# Mutating a minibinder against a CDGSH iron-binding protein

The target is an iron-binding zinc finger CDGSH type domain-containing protein from Armatimonadota.

Target sequence: MSDTAQVKVTVYDDGPIEIEGAVTLVDENGNVLPSDTGESIFLCRCGASVDKPFCDGSHHDCSFKSKLTA

Starting binder: SMDEEFFRRVREVLRRRGPEYYDGLWILAMMLRMARRELRREPRARIIFRAGGFRADFVATRDSIAEGIARAFGEKYPDVVREAMRN

A model of the two together, with the target as the first chain:
């Protein structure tokens, strides 16, 4: 049972997913993936990052389009 | 720490300025990630990358990450870094 600070997730139009708060990223085998970004983690949505799962800006290069608001 | 507070302030300024500054958020995170990743291997690291029209080439040590990033990030976002440094 946890009473830790709230985690906020923001999905950016045409861009990555941001996670704010204390989270641990793990792969499918349970190995920790070091984020090393401090309090914000940016995850790839476009599929083109060369540093997956982390955003590296490739969504601009591939002209990624995905809007959550019409 | 003071470095963590600095980065928090930078993110706050970027969000307040609006969508045309949002690229700064993940550029900053990438700079931190790359620098910290390299500094686990070496006591001093030179970080070179390109992302969405932004280019960085800076040196960091474990004691100077915030200073190196602020200098490199401030080349594209000088007003953001200046505002984030105010008390």

All structures and effects here are computed rather than measured, with each outcome drawn from a comparison of predicted interfaces.

## Arg11→Ala and Trp26→Lys

What happens when the binder gets an alanine in helix 1 and a lysine in helix 2? The pair is predicted to impair binding severely, and the binder can no longer be placed reliably. Arg11 only grazes the target, whereas Trp26 rests against target Tyr12, Pro16, Phe42, Cys55 and His59. Losing that broad ring is the likelier cause. The starting design remains the reference, the best so far, on which each step builds.

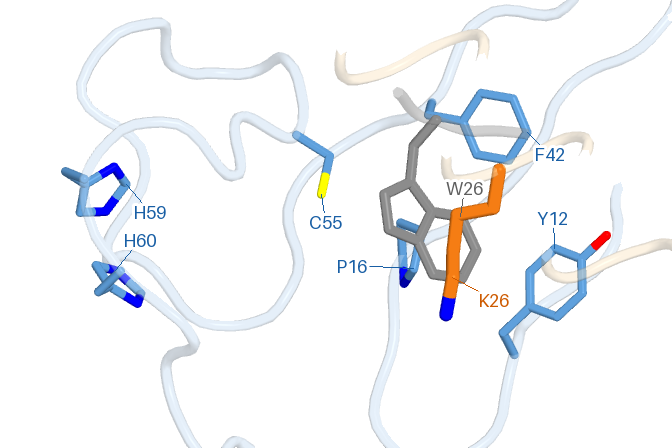
Trp26→Lys, with the old side chain gray, the new one orange and target residues, including Phe42 and His59, blue. In every panel, a dashed line is a polar contact in that particular model; the text follows the consensus of the predictions, so the two can differ.

## Arg11→Tyr and Leu32→Met

How about tyrosine at position 11, with methionine in helix 2? This step is predicted to improve binding and becomes the reference. Both old side chains only skim the target, but Tyr11 lies against target Glu39 and Met32 against target Thr37. Binder Arg33 also gains contact with target Asp36. Closer packing probably helps, though either mutation could be responsible.

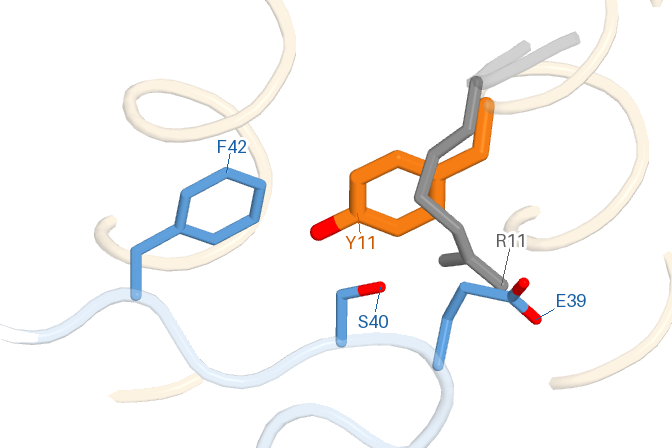
Arg11→Tyr beside target Glu39, Ser40 and Phe42.

## Asp23→Ala, Leu25→Glu and Arg36→Pro

How does helix 2 take these three mutations? Binding is predicted to be greatly impaired, and no dependable pose emerges. In the reference, Asp23 hydrogen-bonds to target His60, Leu25 meets target Phe42, and Arg36 bonds to the backbone of target Asp36. Each mutation could hurt: alanine lacks the bonding group, glutamate brings charge to a hydrophobic contact, and proline disrupts helices.

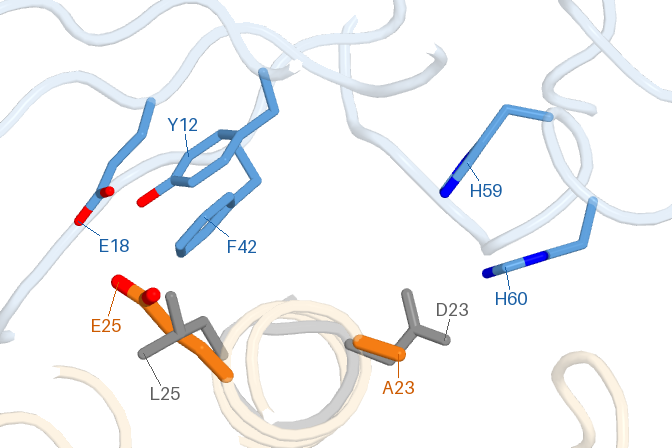
Asp23→Ala and Leu25→Glu, overlaid on the reference pose, near target Tyr12, Phe42 and His60.

## Met30→Arg, Glu75→Lys and Arg82→Glu

What does a new arginine in helix 2 do alongside charge reversals in helices 3 and 4? The combination is predicted to improve binding, so all three carry forward. Arg30 keeps methionine's contact with target Asp56 and adds a salt bridge to target Asp51. Binder Trp26 gains a hydrogen bond to target His59, while Arg33 trades its backbone partner, target Cys55, for Pro34 and Ser35. Binder positions 75 and 82 make no lasting contact, so matching the acidic patch is the likeliest explanation.

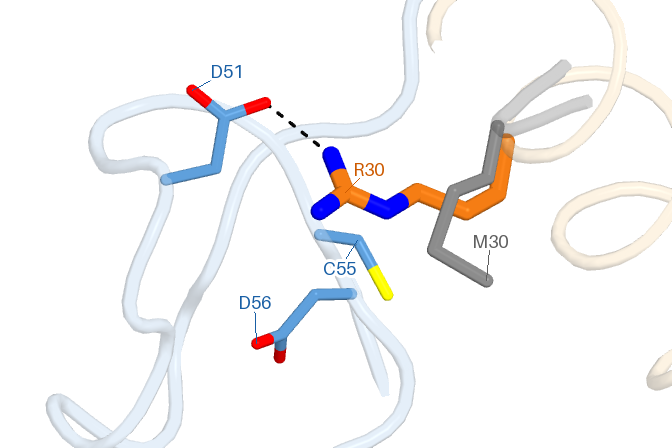
Met30→Arg with target Asp51, Cys55 and Asp56.

## Met2→Ser, Arg41→Thr and Arg55→Ser

Do small polar residues in helix 1, helix 2 and strand 2 make a difference? Predicted binding is essentially unchanged, and the reference stays. None of these positions steadily touches the target before or after.

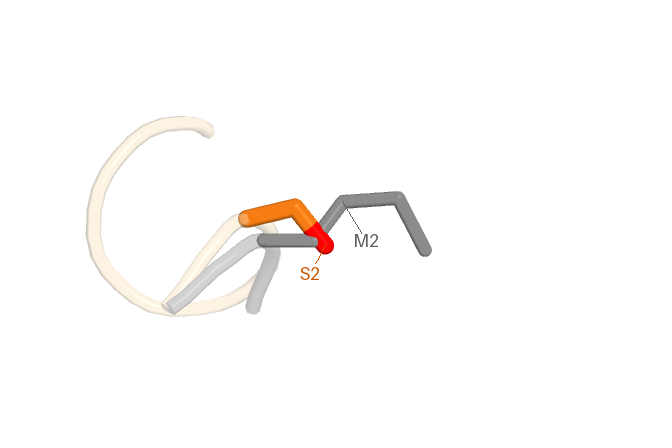
Met2→Ser, with no target residue near enough to draw.

## Met32→Arg, Arg36→Leu and Glu42→Lys

What if helix 2 gains one arginine and loses another, while a loop charge flips? These mutations are predicted to impair binding sharply. Arg32 still touches target Thr37 and adds a hydrogen bond to its backbone, but Leu36 hardly reaches target Asp36. Binder Arg40 loses its salt bridge to that aspartate, and Arg33 its bonds to the target backbone. The weaker hold on this target loop seems to outweigh the new bond.

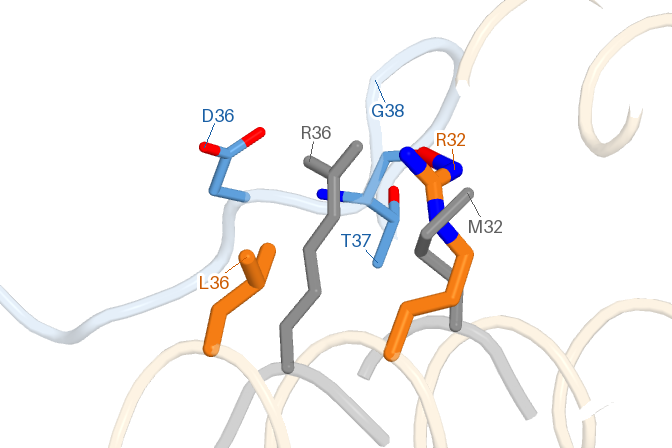
Met32→Arg and Arg36→Leu along target Asp36, Thr37 and Gly38.

## Ala29→Ser and Arg30→Gln

How do two neutral polar residues fare midway along helix 2? The prediction is strongly impaired binding. Ser29 keeps alanine's contact with target Phe42 but not Thr37. Gln30 offers target Asp51 a hydrogen bond in place of a salt bridge, and binder Trp26 loses its bond to target His59. Both the missing charge and the added hydroxyl in a close-packed spot may contribute.

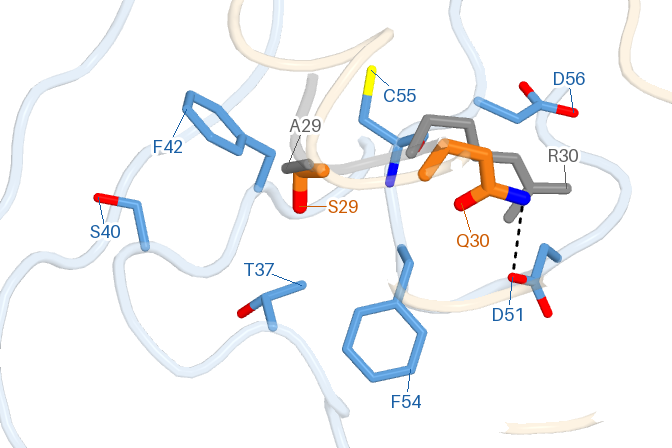
Ala29→Ser and Arg30→Gln near target Thr37, Phe42, Asp51 and Asp56.

## Tyr11→Gln, Arg30→Tyr and Arg36→Lys

What follows from glutamine in helix 1, with tyrosine and lysine in helix 2? Together they are predicted to impair binding, though less drastically than the previous step. Gln11 gives up the ring's packing against target Glu39 and Phe42. Tyr30 still meets target Asp56 but cannot form the salt bridge to Asp51. Lys36 retains both its charge and its contact with target Asp36, which makes the other two likelier causes.

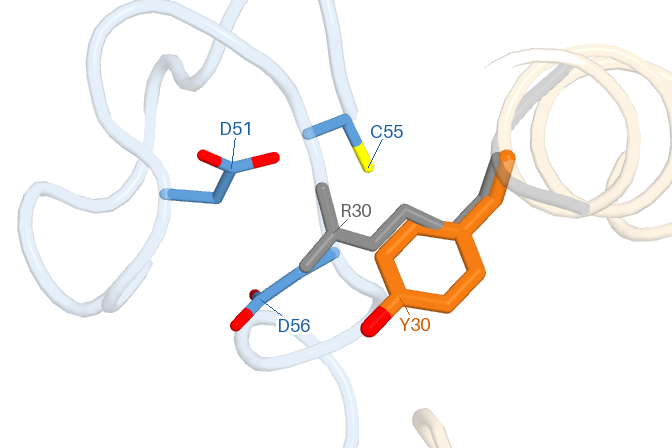
Arg30→Tyr beside target Asp51, Cys55 and Asp56.

## Tyr22→Val and Trp26→Tyr

What comes of shrinking two aromatic residues early in helix 2? Doing so is predicted to impair binding greatly. Val22 maintains the contact with target Tyr12. Tyr26 no longer reaches target Pro16 and hydrogen-bonds to His60 instead of His59, while binder Arg33 loses its bonds to the target backbone. Tryptophan's larger ring and its NH may fit this site particularly well, although valine could share the blame.

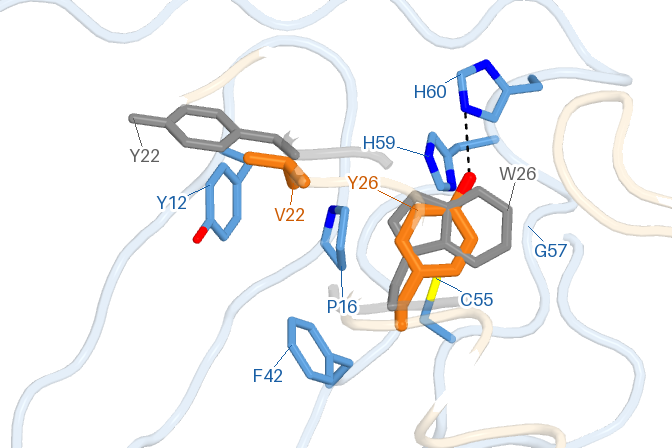
Trp26→Tyr and Tyr22→Val among target Tyr12, Pro16, Phe42, His59 and His60.

## Met32→Phe and Arg36→Glu

How do a ring and an acid behave farther along helix 2? Predicted binding is heavily impaired. Phe32 rests on target Thr37 as methionine does, but Glu36 puts a negative charge next to target Asp36, which suggests repulsion. Binder Trp26 also loses its bond to target His59, and a new salt bridge from binder Arg8 to target Glu39 does not compensate.

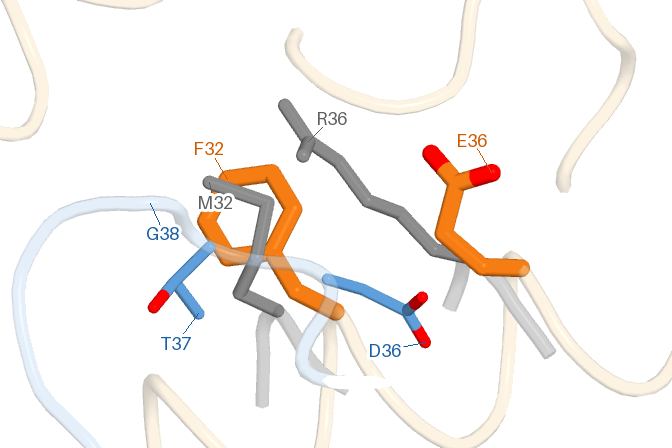
Arg36→Glu and Met32→Phe facing target Asp36, Thr37 and Gly38.

## Glu42→Arg, Arg55→Ser and Ala60→Val

What is the effect of one loop mutation and two in strand 2? They are predicted to improve binding, and all three join the reference. None has a steady target contact, before or after. Elsewhere, binder Arg8 settles against target Glu39, Arg36 bonds to the backbone of target Asp36, and binder Ala51 eases away from target Gly57. The effect may be indirect, as the contacts do not clearly explain it.

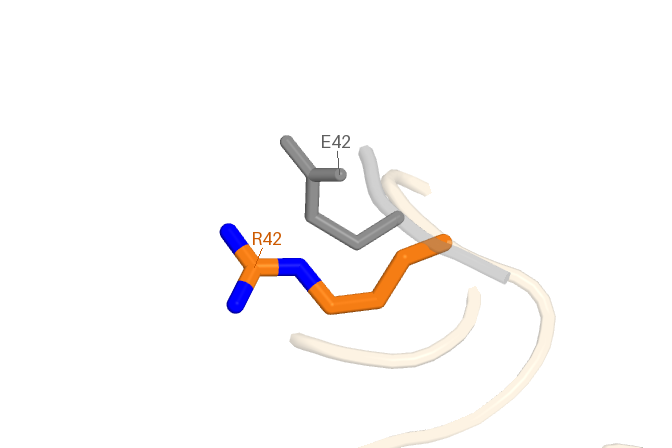
Glu42→Arg, with no target residue close enough to show.

## Asp23→Gln and Ala51→Gln

What do glutamines in helix 2 and strand 1 bring? They are predicted to impair binding severely. Gln51 adds a hydrogen bond to target Asp56, which alanine only brushes, but Gln23 loses the one to target His60. Binder Trp26 also slips off target Gly57 and His60. The new bonding apparently cannot offset the disturbance around this histidine.

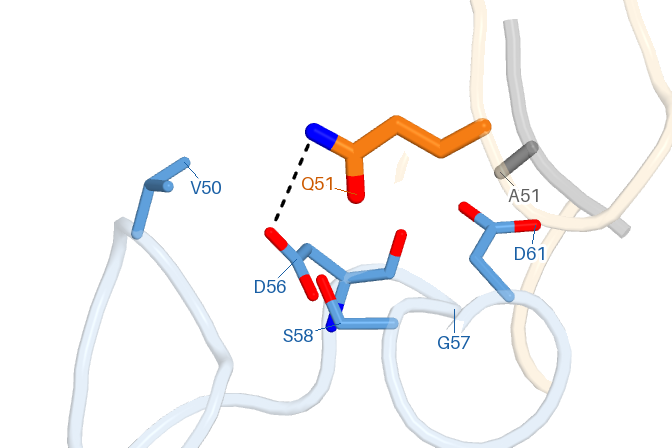
Ala51→Gln near target Asp56, Gly57 and Asp61.

## Arg30→Glu, Arg33→Leu and Arg40→Trp

What if three arginines in helix 2 are replaced at once? Binding is predicted to be badly impaired. Glu30 confronts target Asp51 with a like charge. Leu33 retains some packing but lacks arginine's salt bridges to target Asp36 and Asp51, and Trp40 drops the bridge to target Asp36 without finding another partner. This acidic surface appears to need positive charge opposite it.

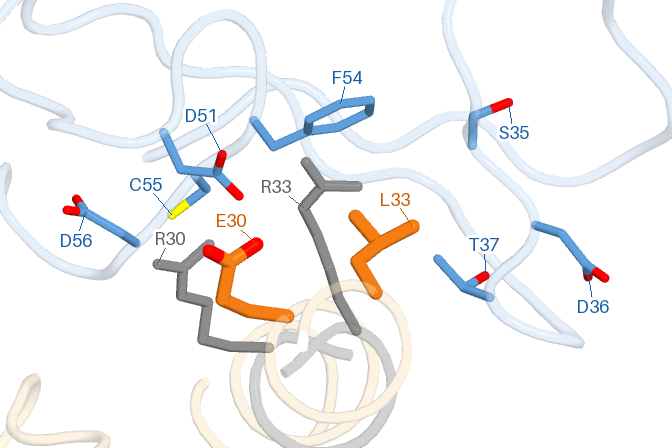
Arg33→Leu and Arg30→Glu with target Asp36, Asp51, Phe54 and Asp56.

## Arg8→Asn, Leu25→Ala and Arg36→Asn

How do shorter side chains in helices 1 and 2 compare? This step is predicted to impair binding greatly. Asn8 and Asn36 still touch target Glu39 and Asp36, respectively, and bond to their backbones, but no longer complement their charges. Ala25 keeps target Phe42 and loses Tyr12, while binder Trp26 loses its bond to target His59. Weaker electrostatic attraction and thinner packing are both plausible causes.

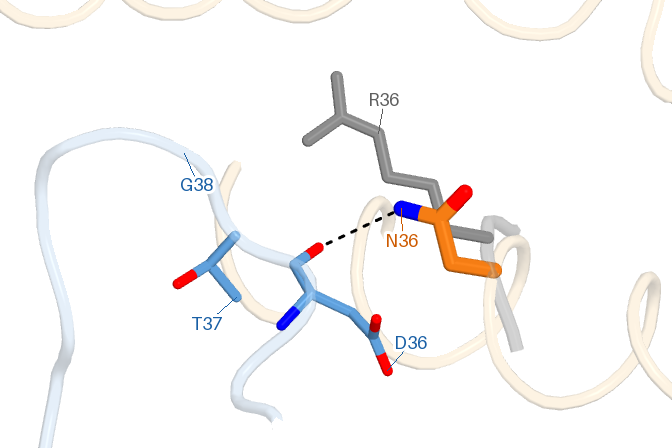
Arg36→Asn beside target Asp36, Thr37 and Gly38.

## Arg15→Leu, Arg36→Asn and Arg40→His

What happens on exchanging one arginine in helix 1 and two in helix 2? The change is predicted to impair binding sharply, leaving the binder's position uncertain. In the reference, Arg15 forms salt bridges with target Glu18 and Glu20, while Arg36 and Arg40 engage target Asp36. Removing charge at both sites probably loosens two anchors together.

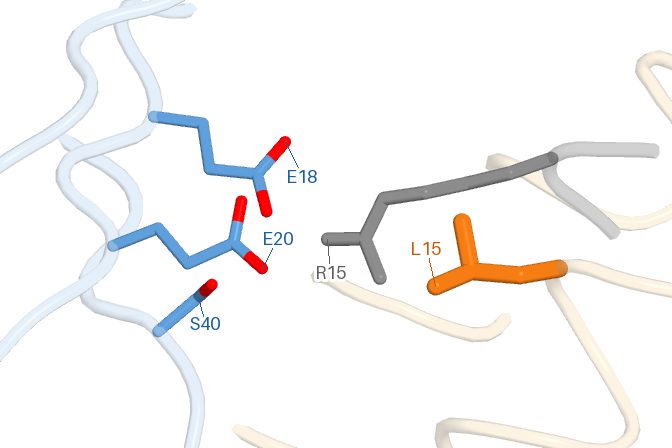
Arg15→Leu with target Glu18, Glu20 and Ser40.

## Glu4→Ser, Arg15→Asn and Arg40→Met

And if Arg36 stays while those other two arginines change, along with Glu4 in helix 1? Predicted binding is again severely impaired, with no trustworthy pose. Glu4 only grazes target Gly38, so the lost salt bridges are the stronger suspects. Neither this step nor the previous one separates Arg15 from Arg40.

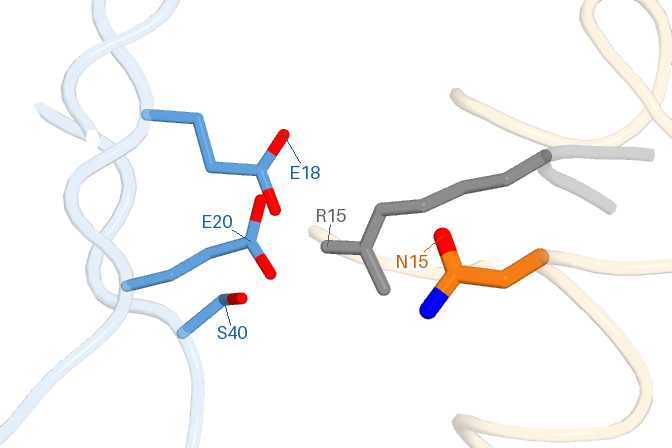
Arg15→Asn with target Glu18, Glu20 and Ser40.

## What this target wants from a binder

The best design carries Arg11→Tyr, Met30→Arg, Leu32→Met, Glu42→Arg, Arg55→Ser, Ala60→Val, Glu75→Lys and Arg82→Glu, which together are predicted to improve binding greatly over the start.

Final binder: SMDEEFFRRVYEVLRRRGPEYYDGLWILARMMRMARRELRRRPRARIIFRAGGFSADFVVTRDSIAEGIARAFGKKYPDVVEEAMRN

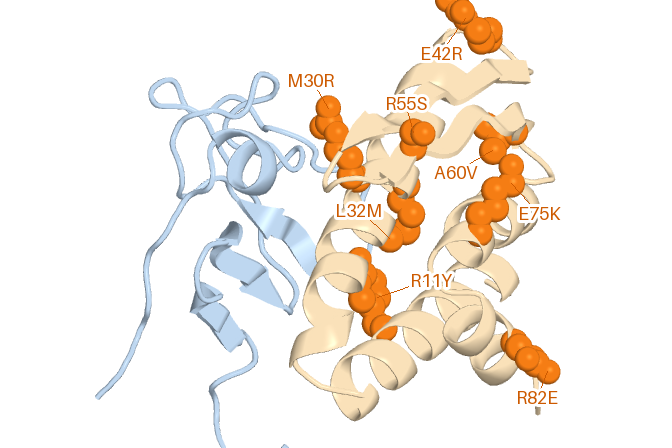
The final complex, with the target pale blue, the binder pale orange and side chains that differ from the start as orange spheres.

The predictions favor a packed center surrounded by positive charge, although no mutation is tested alone. At the center, binder Trp26 lies against target Pro16, Phe42, Cys55 and His59. Tyr11, Tyr22, Leu25, a small Ala29 and Met32 extend the binder's packing, while Asp23 hydrogen-bonds to target His60.

Around this, the predictions favor arginines facing the target's acids: Arg8 at Glu39, Arg15 at Glu18 and Glu20, Arg30 and Arg37 at Asp51, Arg36 and Arg40 at Asp36, and Arg33 between those two aspartates. They argue against neutralizing or reversing these charges, replacing Trp26 or Asp23, making the packing residues smaller or more polar, and putting proline in helix 2.